The target is the UPF0758 protein Moth_0536 (MPN domain) from Moorella thermoacetica: VIRNPRDVAGLLLDEMRYLDRENFRTVSLNTKNQVLGIDNVSVGSLNSSLAHPREVFKDPIRRSAAAIILAHNHPSGDPTPSQEDIMVTRRLVEAGHILGIEVLDHLIIGDGRFTSLKERNLL

The starting design is a 68-residue minibinder: QKMTKEDKKMYKAAKKVSRRDLKRIRKAKRKAYEEGTDEAFEELLDELDDVMSFIVKKVKEEMEAEAQ

Structure prediction before any mutation:
Amino acid sequence: VIRNPRDVAGLLLDEMRYLDRENFRTVSLNTKNQVLGIDNVSVGSLNSSLAHPREVFKDPIRRSAAAIILAHNHPSGDPTPSQEDIMVTRRLVEAGHILGIEVLDHLIIGDGRFTSLKERNLL
Amino acid sequence: QKMTKEDKKMYKAAKKVSRRDLKRIRKAKRKAYEEGTDEAFEELLDELDDVMSFIVKKVKEEMEAEAQ
Repeated sequence: VIRNPRDVAGLLLDEMRYLDRENFRTVSLNTKNQVLGIDNVSVGSLNSSLAHPREVFKDPIRRSAAAIILAHNHPSGDPTPSQEDIMVTRRLVEAGHILGIEVLDHLIIGDGRFTSLKERNLL
Repeated sequence: QKMTKEDKKMYKAAKKVSRRDLKRIRKAKRKAYEEGTDEAFEELLDELDDVMSFIVKKVKEEMEAEAQ
């Protein structure tokens, strides 16, 4: 059961911190904040077409997710969100609002560290 | 919480989405869950894609108007 960003980071950090390319994943949650699944959306550099709302939500809709948490890694190890990270997140939050699937957070995974956009008031 | 100019533009553009478009998305979602077929889910994603493209276009129009 997911209660805070650290619960999600615990699921992802060991695996994603070592990836040599940017990977974008969704953690789908039901109405009780239980994990329905974790899906990979993109490989390589993050851009608008790879993080396109259609691609991000295709697996969560099939899982009947009530909510999702977004995660992607920075191969540099620095979890500081870029301007593009913030813009993509806003686009995905709006898509989630339209679909009825709440975007609860976006985690940026670095080397042993992560940044929660929710905690930074960027989501 | 502070909203940036870009956040406000996204919010404003999202408000311009018609009730008809939102109704189509809700209908496509019901159909996808009732039918459970790949085709029905792809239709839902197509509708989402159309609405998101509209929003992005409106944001761009707002930015261009301000630049002039």

The site is mostly helical. The target's P53, I61, A95, I98 and L99 form a nonpolar patch, with the basic R54, K58 and R62 on one side and I86, M87, R90 and R91 on the other. Binder helix 1 lies along R90, R91 and E94, helix 2 passes I98 and L99, and helix 3 runs from R62 to R91. All structures and binding effects here are computed, not measured.

## Step 1: K29E + D46M + D49N

Binder K29 hydrogen-bonds to the backbone of target L99, D46 forms a salt bridge with target R54, and D49 grazes the target's H52 and R54. Swapping in K29E + D46M + D49N is predicted to leave a much weaker binder, with no reliable placement on the target. Glutamate cannot donate lysine's hydrogen bond, and negative charge disappears beside R54; either could matter.

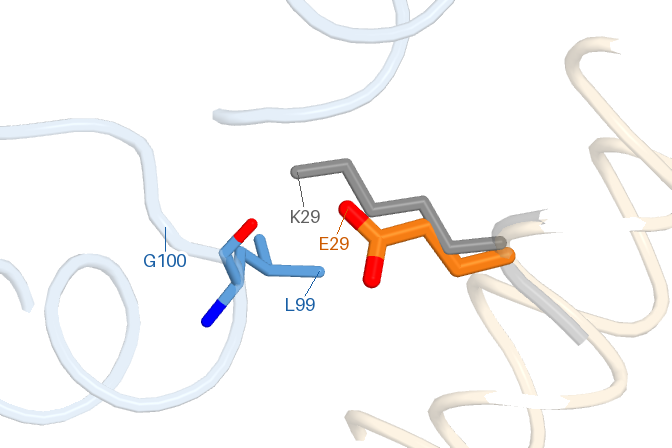
K29E near target L99 and G100, with the old side chain gray, the new one orange and the target's residues blue. Each close-up shows one of several predicted models, with close polar atoms joined by dashes; the description keeps to bonds found in a majority of the models.

## Step 2: Y33S + E42V + L45Y

Binder Y33 touches target I61 and S64, E42 pairs with target R54 and R62, and L45 nestles against R54, K58 and I61. The Y33S + E42V + L45Y variant may well bind far less tightly than the running best, and its pose is uncertain. Lost salt bridges and a bulky ring at 45 are plausible causes.

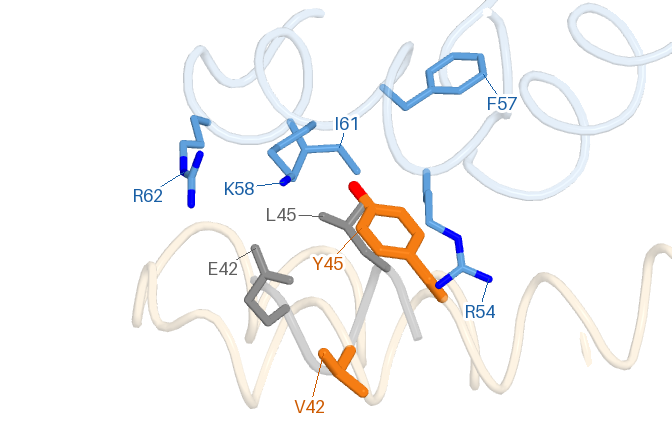
L45Y and E42V beside target R54, K58, I61 and R62.

## Step 3: L22M + L44Y + L45F

These binder leucines cover nonpolar parts of the target: L22 meets I98, L44 meets I61 and L99, and L45 lies by I61. Per the model, L22M + L44Y + L45F probably impairs recognition severely, leaving no dependable complex. The side chains remain largely hydrophobic, so shape may be the problem.

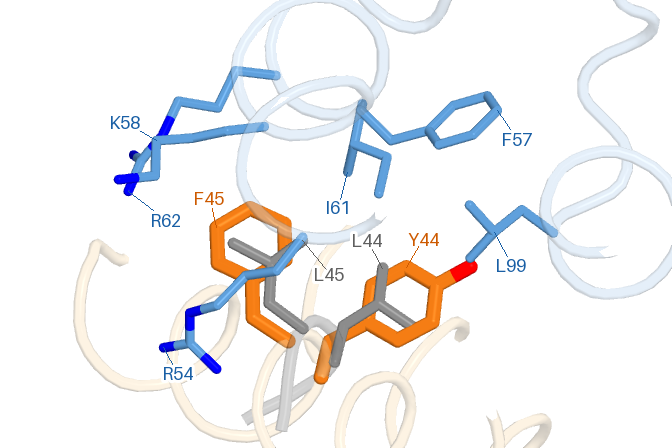
L45F and L44Y near target R54, I61 and L99.

## Step 4: D7L + M10I + I25V

Binder D7 forms a salt bridge with target R90, M10 rests on target R91, and I25 on target I98. With D7L + M10I + I25V in place, the target is predicted to be engaged better, and this becomes the running best.

L7 now lies against the target's I86 and R90, I10 spans M87, R90 and R91, and V25 keeps I98. Arginine has a greasy stem beneath its charge, and covering such surface may be worth more than an exposed salt bridge, though no replacement is tested alone.

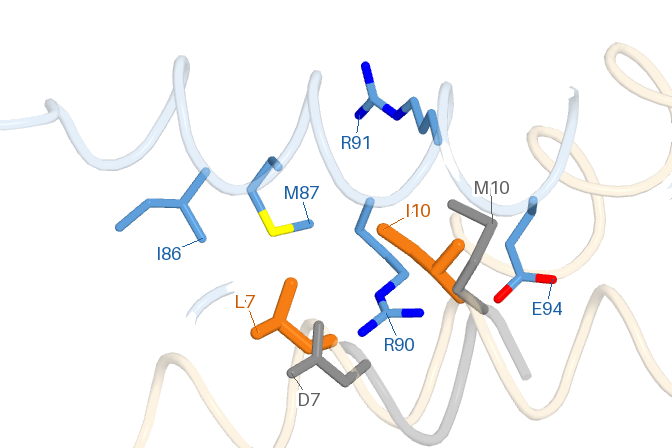
M10I and D7L against target I86, M87, R90 and R91.

## Step 5: K29I + M52E

Binder K29 bonds to the target's L99 backbone, while M52 sits among target P53, R91 and A95. K29I + M52E leaves the modelled hold far looser than that of the running best, with no trustworthy pose. Isoleucine cannot make that bond, and glutamate probably pays to shed water in a largely nonpolar spot.

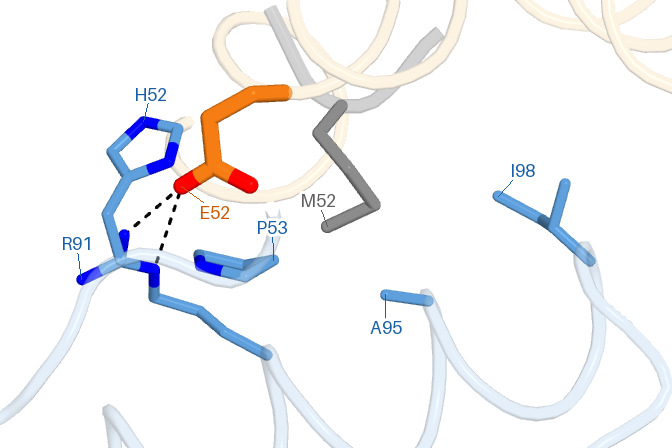
M52E near target P53, R91 and A95.

## Step 6: E6D + A14T + L45E

Binder E6 touches target Q83 and M87, A14 touches target E94, and L45 lies against R54, K58 and I61. Seemingly, the E6D + A14T + L45E variant's predicted affinity is much lower, and its position is unresolved. Despite the basic neighbours, position 45 may need to cover their stems more than match their charge. Aspartate and threonine also favor helices less than the residues they replace.

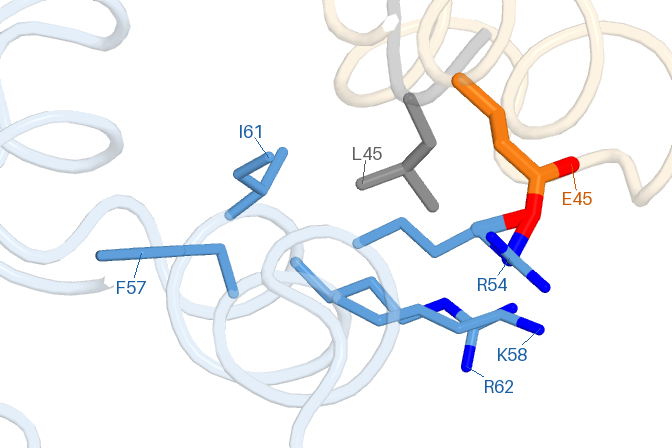
L45E among target R54, K58, I61 and R62.

## Step 7: M3F + L22R + D46N

Binder M3 contacts target Q83, I86 and M87, L22 contacts I98, and D46 pairs with R54. Swapping in M3F + L22R + D46N should leave an about equally good binder, by prediction, so the running best stays.

F3 and R22 keep the same partners, and N46 hydrogen-bonds to target R54, perhaps standing in for the salt bridge. Elsewhere, helix 1 trades some contact with target I86 and M87 for L122, and binder K8 nears the like-charged target R90.

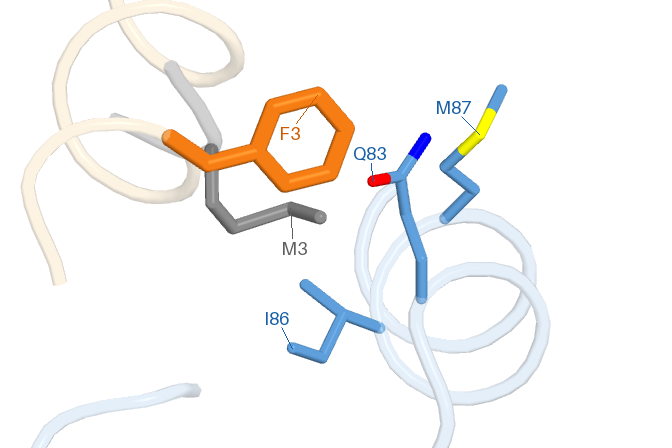
M3F beside target Q83, I86 and M87.

## Step 8: E42S + L45V

Binder E42 pairs with target R54 and R62, next to L45 on R54, K58 and I61. The E42S + L45V variant may well bind far less tightly than the running best, as the model finds no convincing pose. Serine drops the charge, and valine may be too short to fill leucine's place.

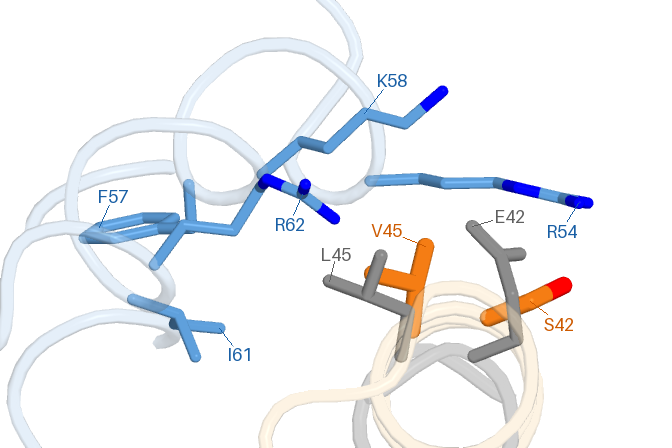
L45V and E42S facing target R54, K58, I61 and R62.

## Step 9: V25A + L45M + V51A

Binder V25 and V51 both touch target I98, and L45 has its usual partners. Per the model, V25A + L45M + V51A probably leaves recognition intact, and the running best is unchanged.

The alanines only brush I98, while M45 keeps target R54, K58 and I61 and adds a hydrogen bond from its backbone to R54. Flexible and close to leucine in size, methionine plausibly fits where shorter, charged or aromatic side chains struggle.

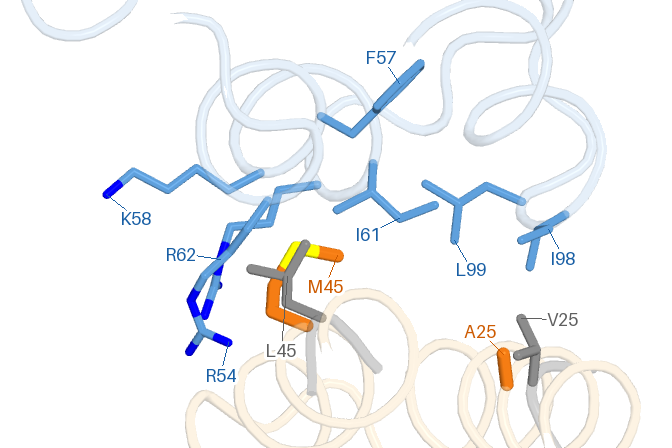
L45M and V25A near target R54, K58, I61 and I98.

## Step 10: Y11E + V56D

Binder Y11 skims target E94, and V56 has no lasting contact in the running best. With Y11E + V56D in place, the target is engaged better in the prediction, and both replacements carry forward.

E11 remains marginal, while D56 forms a salt bridge with target R91. That is the likelier source of the gain, since it adds a charge pair without giving up packing, but the two are not separated.

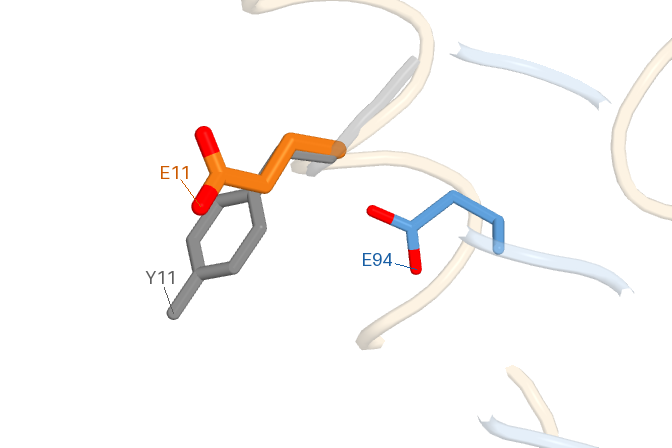
Y11E beside target E94.

## Step 11: E6L + M52E

Binder E6 leans on target M87, and M52 on target P53, R91 and A95. E6L + M52E leaves the predicted hold much looser.

L6 keeps M87. E52 keeps P53 and forms a salt bridge with R91, but loses A95, and the binder's L48 and V51 lose target A95 and I98, respectively. The charge pair apparently cannot repay the lost nonpolar packing, which agrees with step 5.

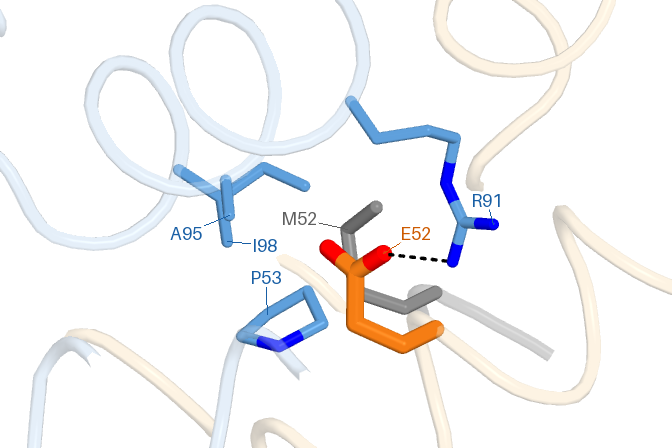
M52E among target P53, R91, A95 and I98.

## Step 12: K29R + E42R

Binder K29 bonds to the backbone of target L99, and E42 pairs with target R54 and R62. Seemingly, the K29R + E42R variant's computed affinity is lower than that of the running best.

R29 bonds to the target backbone at A65, L99 and G100 and touches I101, but R42 makes only glancing contact with R54. Putting a positive charge beside the target's arginines probably outweighs anything R29 adds.

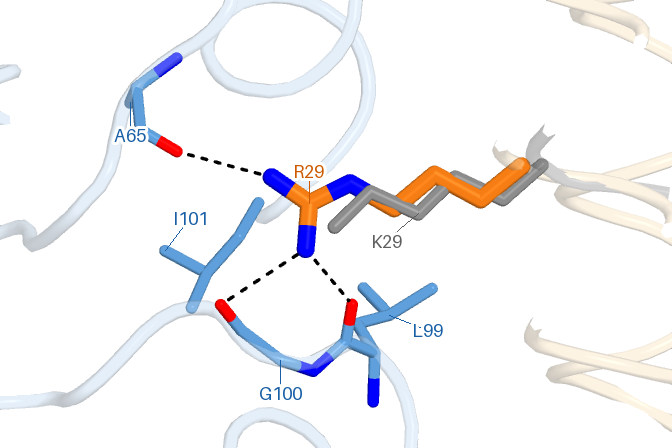
K29R near target A65, L99, G100 and I101.

## Step 13: D38G + F41L + L48A

Binder D38 pairs with target R62, F41 covers I61 and R62, and L48 reaches P53, A95, I98 and L99. Swapping in D38G + F41L + L48A is expected to leave a far weaker binder.

G38 loses its contact, L41 keeps its partners, and A48 retains only target L99. Helix 2 rearranges its hydrogen bonds to the target backbone. A hollow in the nonpolar core and a missing salt bridge could both contribute.

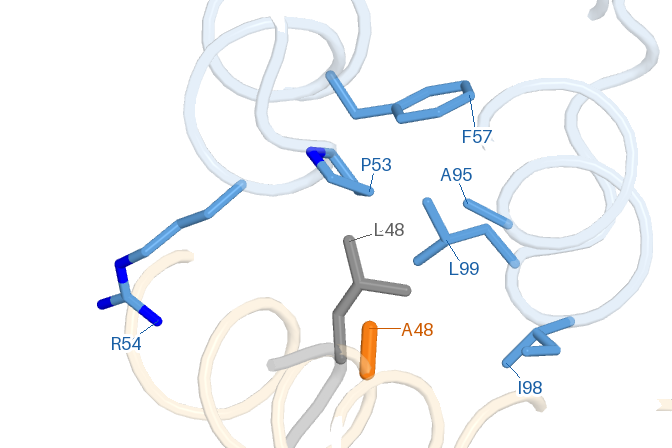
L48A facing target P53, A95, I98 and L99.

## Step 14: F41M + L45F

Binder F41 lies over target I61 and R62, a turn from L45 on R54, K58 and I61. The F41M + L45F variant may well bind much less tightly in the model.

M41 trades target R62 for K58, and F45 adds target F57, yet contacts slip as far away as binder L7 and I10. The ring may nudge the binder out of position, consistent with the earlier aromatics at 45.

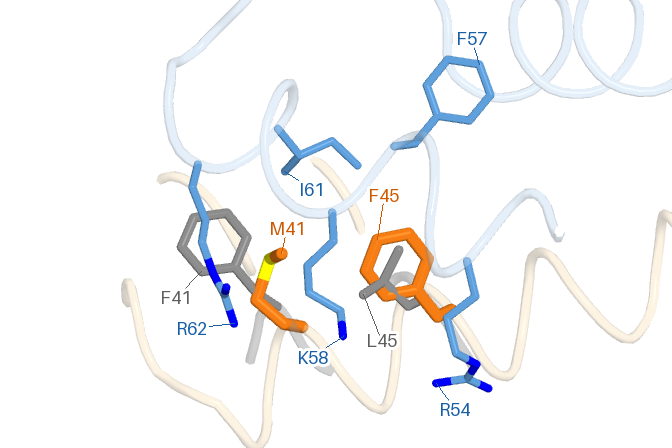
L45F and F41M against target R54, F57, K58, I61 and R62.

## Step 15: I10A + Y33K

Binder I10 spans target M87, R90 and R91, while Y33 rests on target I61 and bonds to its backbone. Per the model, I10A + Y33K probably impairs recognition greatly.

K33 moves to target S64. A10 loses its hold, and the binder's M3 and E6 also leave target M87, suggesting that I10 anchors helix 1.

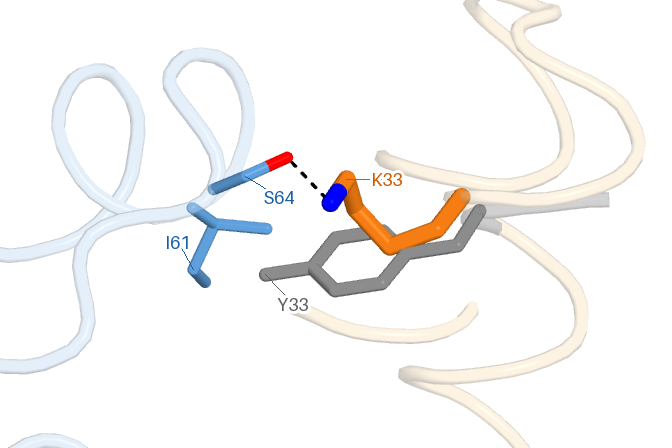
Y33K near target I61 and S64.

## Step 16: Q1S + Y33L

Binder Q1 has no consistent partner, and Y33 touches and hydrogen-bonds to target I61. With Q1S + Y33L in place, predicted engagement is better, giving a new running best.

S1 stays free, L33 just brushes target I61 and S64, and binder E42 loses its bridge to target R62. These contacts do not explain the gain, but they suggest the tyrosine's hydrogen bond is dispensable.

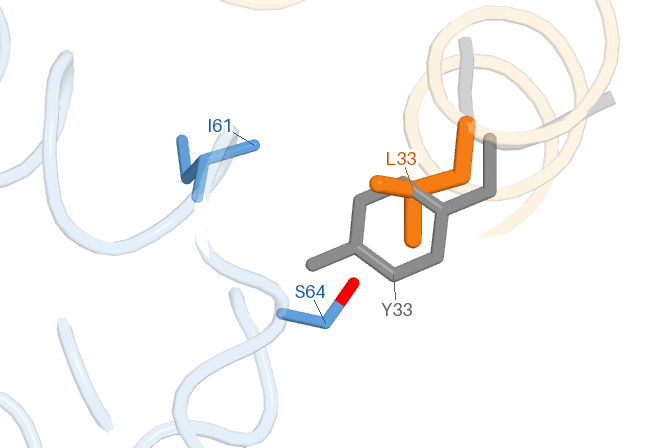
Y33L near target I61 and S64.

## Step 17: E42K + L44E

Binder E42 pairs with target R54, and L44 touches target I61. E42K + L44E leaves the modelled hold looser than that of the running best.

K42 hardly reaches R54, and E44 lies against the target's I61 and L99. Charge repulsion and an acid on nonpolar surface are both likely costs.

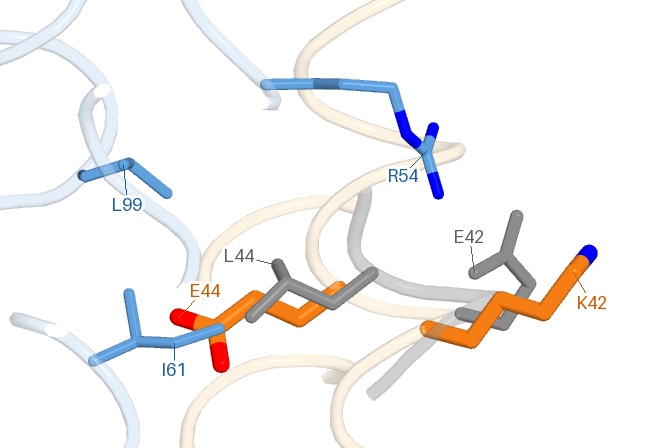
L44E and E42K near target R54, I61 and L99.

## Step 18: D38G + E42Q + L48K

Binder D38 and E42 pair with target R62 and R54, respectively, and L48 sits on P53 and L99. Seemingly, the D38G + E42Q + L48K variant's predicted affinity is far lower, and no credible pose emerges. Stripping acids from the edge while placing a charge in the core probably undermines both.

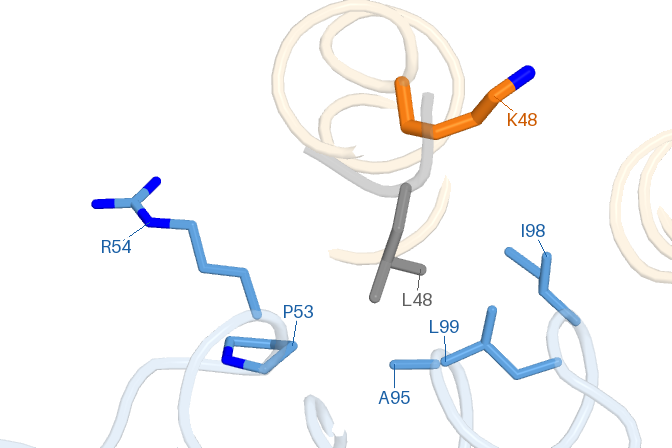
L48K facing target P53, A95, I98 and L99.

## Step 19: M3F + A14G + D50K

Binder M3 touches target Q83 and I86, A14 touches E94, and D50 has no regular partner. Swapping in M3F + A14G + D50K is predicted to leave an about equally good binder, so the running best stands.

F3 keeps both contacts, G14 loosens from target E94, and K50 stays free. These peripheral positions appear tolerant of such changes.

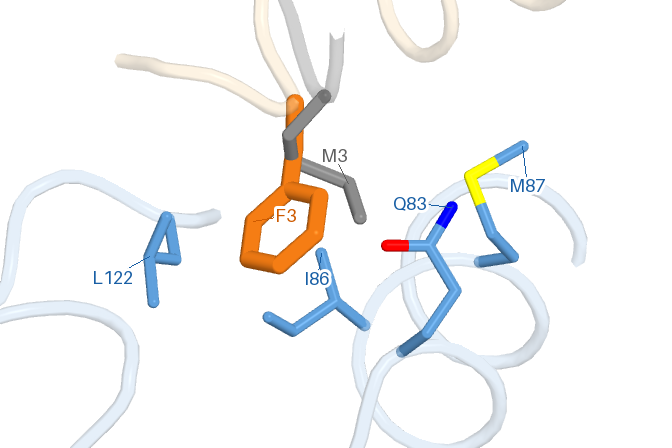
M3F near target Q83, I86, M87 and L122.

## The final design

The overall best, from step 16, carries Q1S + D7L + M10I + Y11E + I25V + Y33L + V56D: SKMTKELKKIEKAAKKVSRRDLKRVRKAKRKALEEGTDEAFEELLDELDDVMSFIDKKVKEEMEAEAQ

It is predicted to bind far better than the start, with a confidently modelled interface.

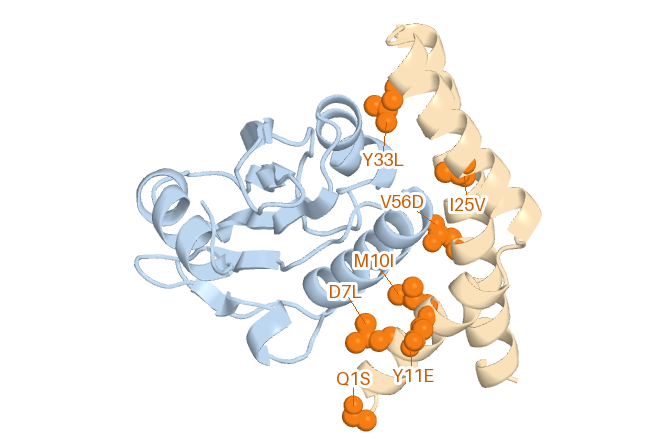
The final complex, with the target pale blue, the binder pale orange and side chains that differ from the start as orange spheres.

## What this target wants

Because replacements come in groups, the case for any single position is an inference. The predictions favor a nonpolar core on binder helix 3: F41 and L44 over target I61, leucine or methionine at 45 against R54 and K58, L48 over P53 and L99, and M52 by P53 and A95. On helix 1, they favor L7 and I10 covering target I86, M87 and the stems of R90 and R91.

Around that core, they favor binder acids facing target arginines: D38 at R62, E42 at R54 and D56 at R91. D46 and D49 also pair with R54, though asparagine is tolerated at 46. Position 29 appears to need a hydrogen-bond donor for the target's L99 backbone, and leucine suits 33.

The predictions argue against charges at 44, 45, 48 or 52, rings or valine at 45, alanine at 10 or 48, and losing or reversing the charge at 42.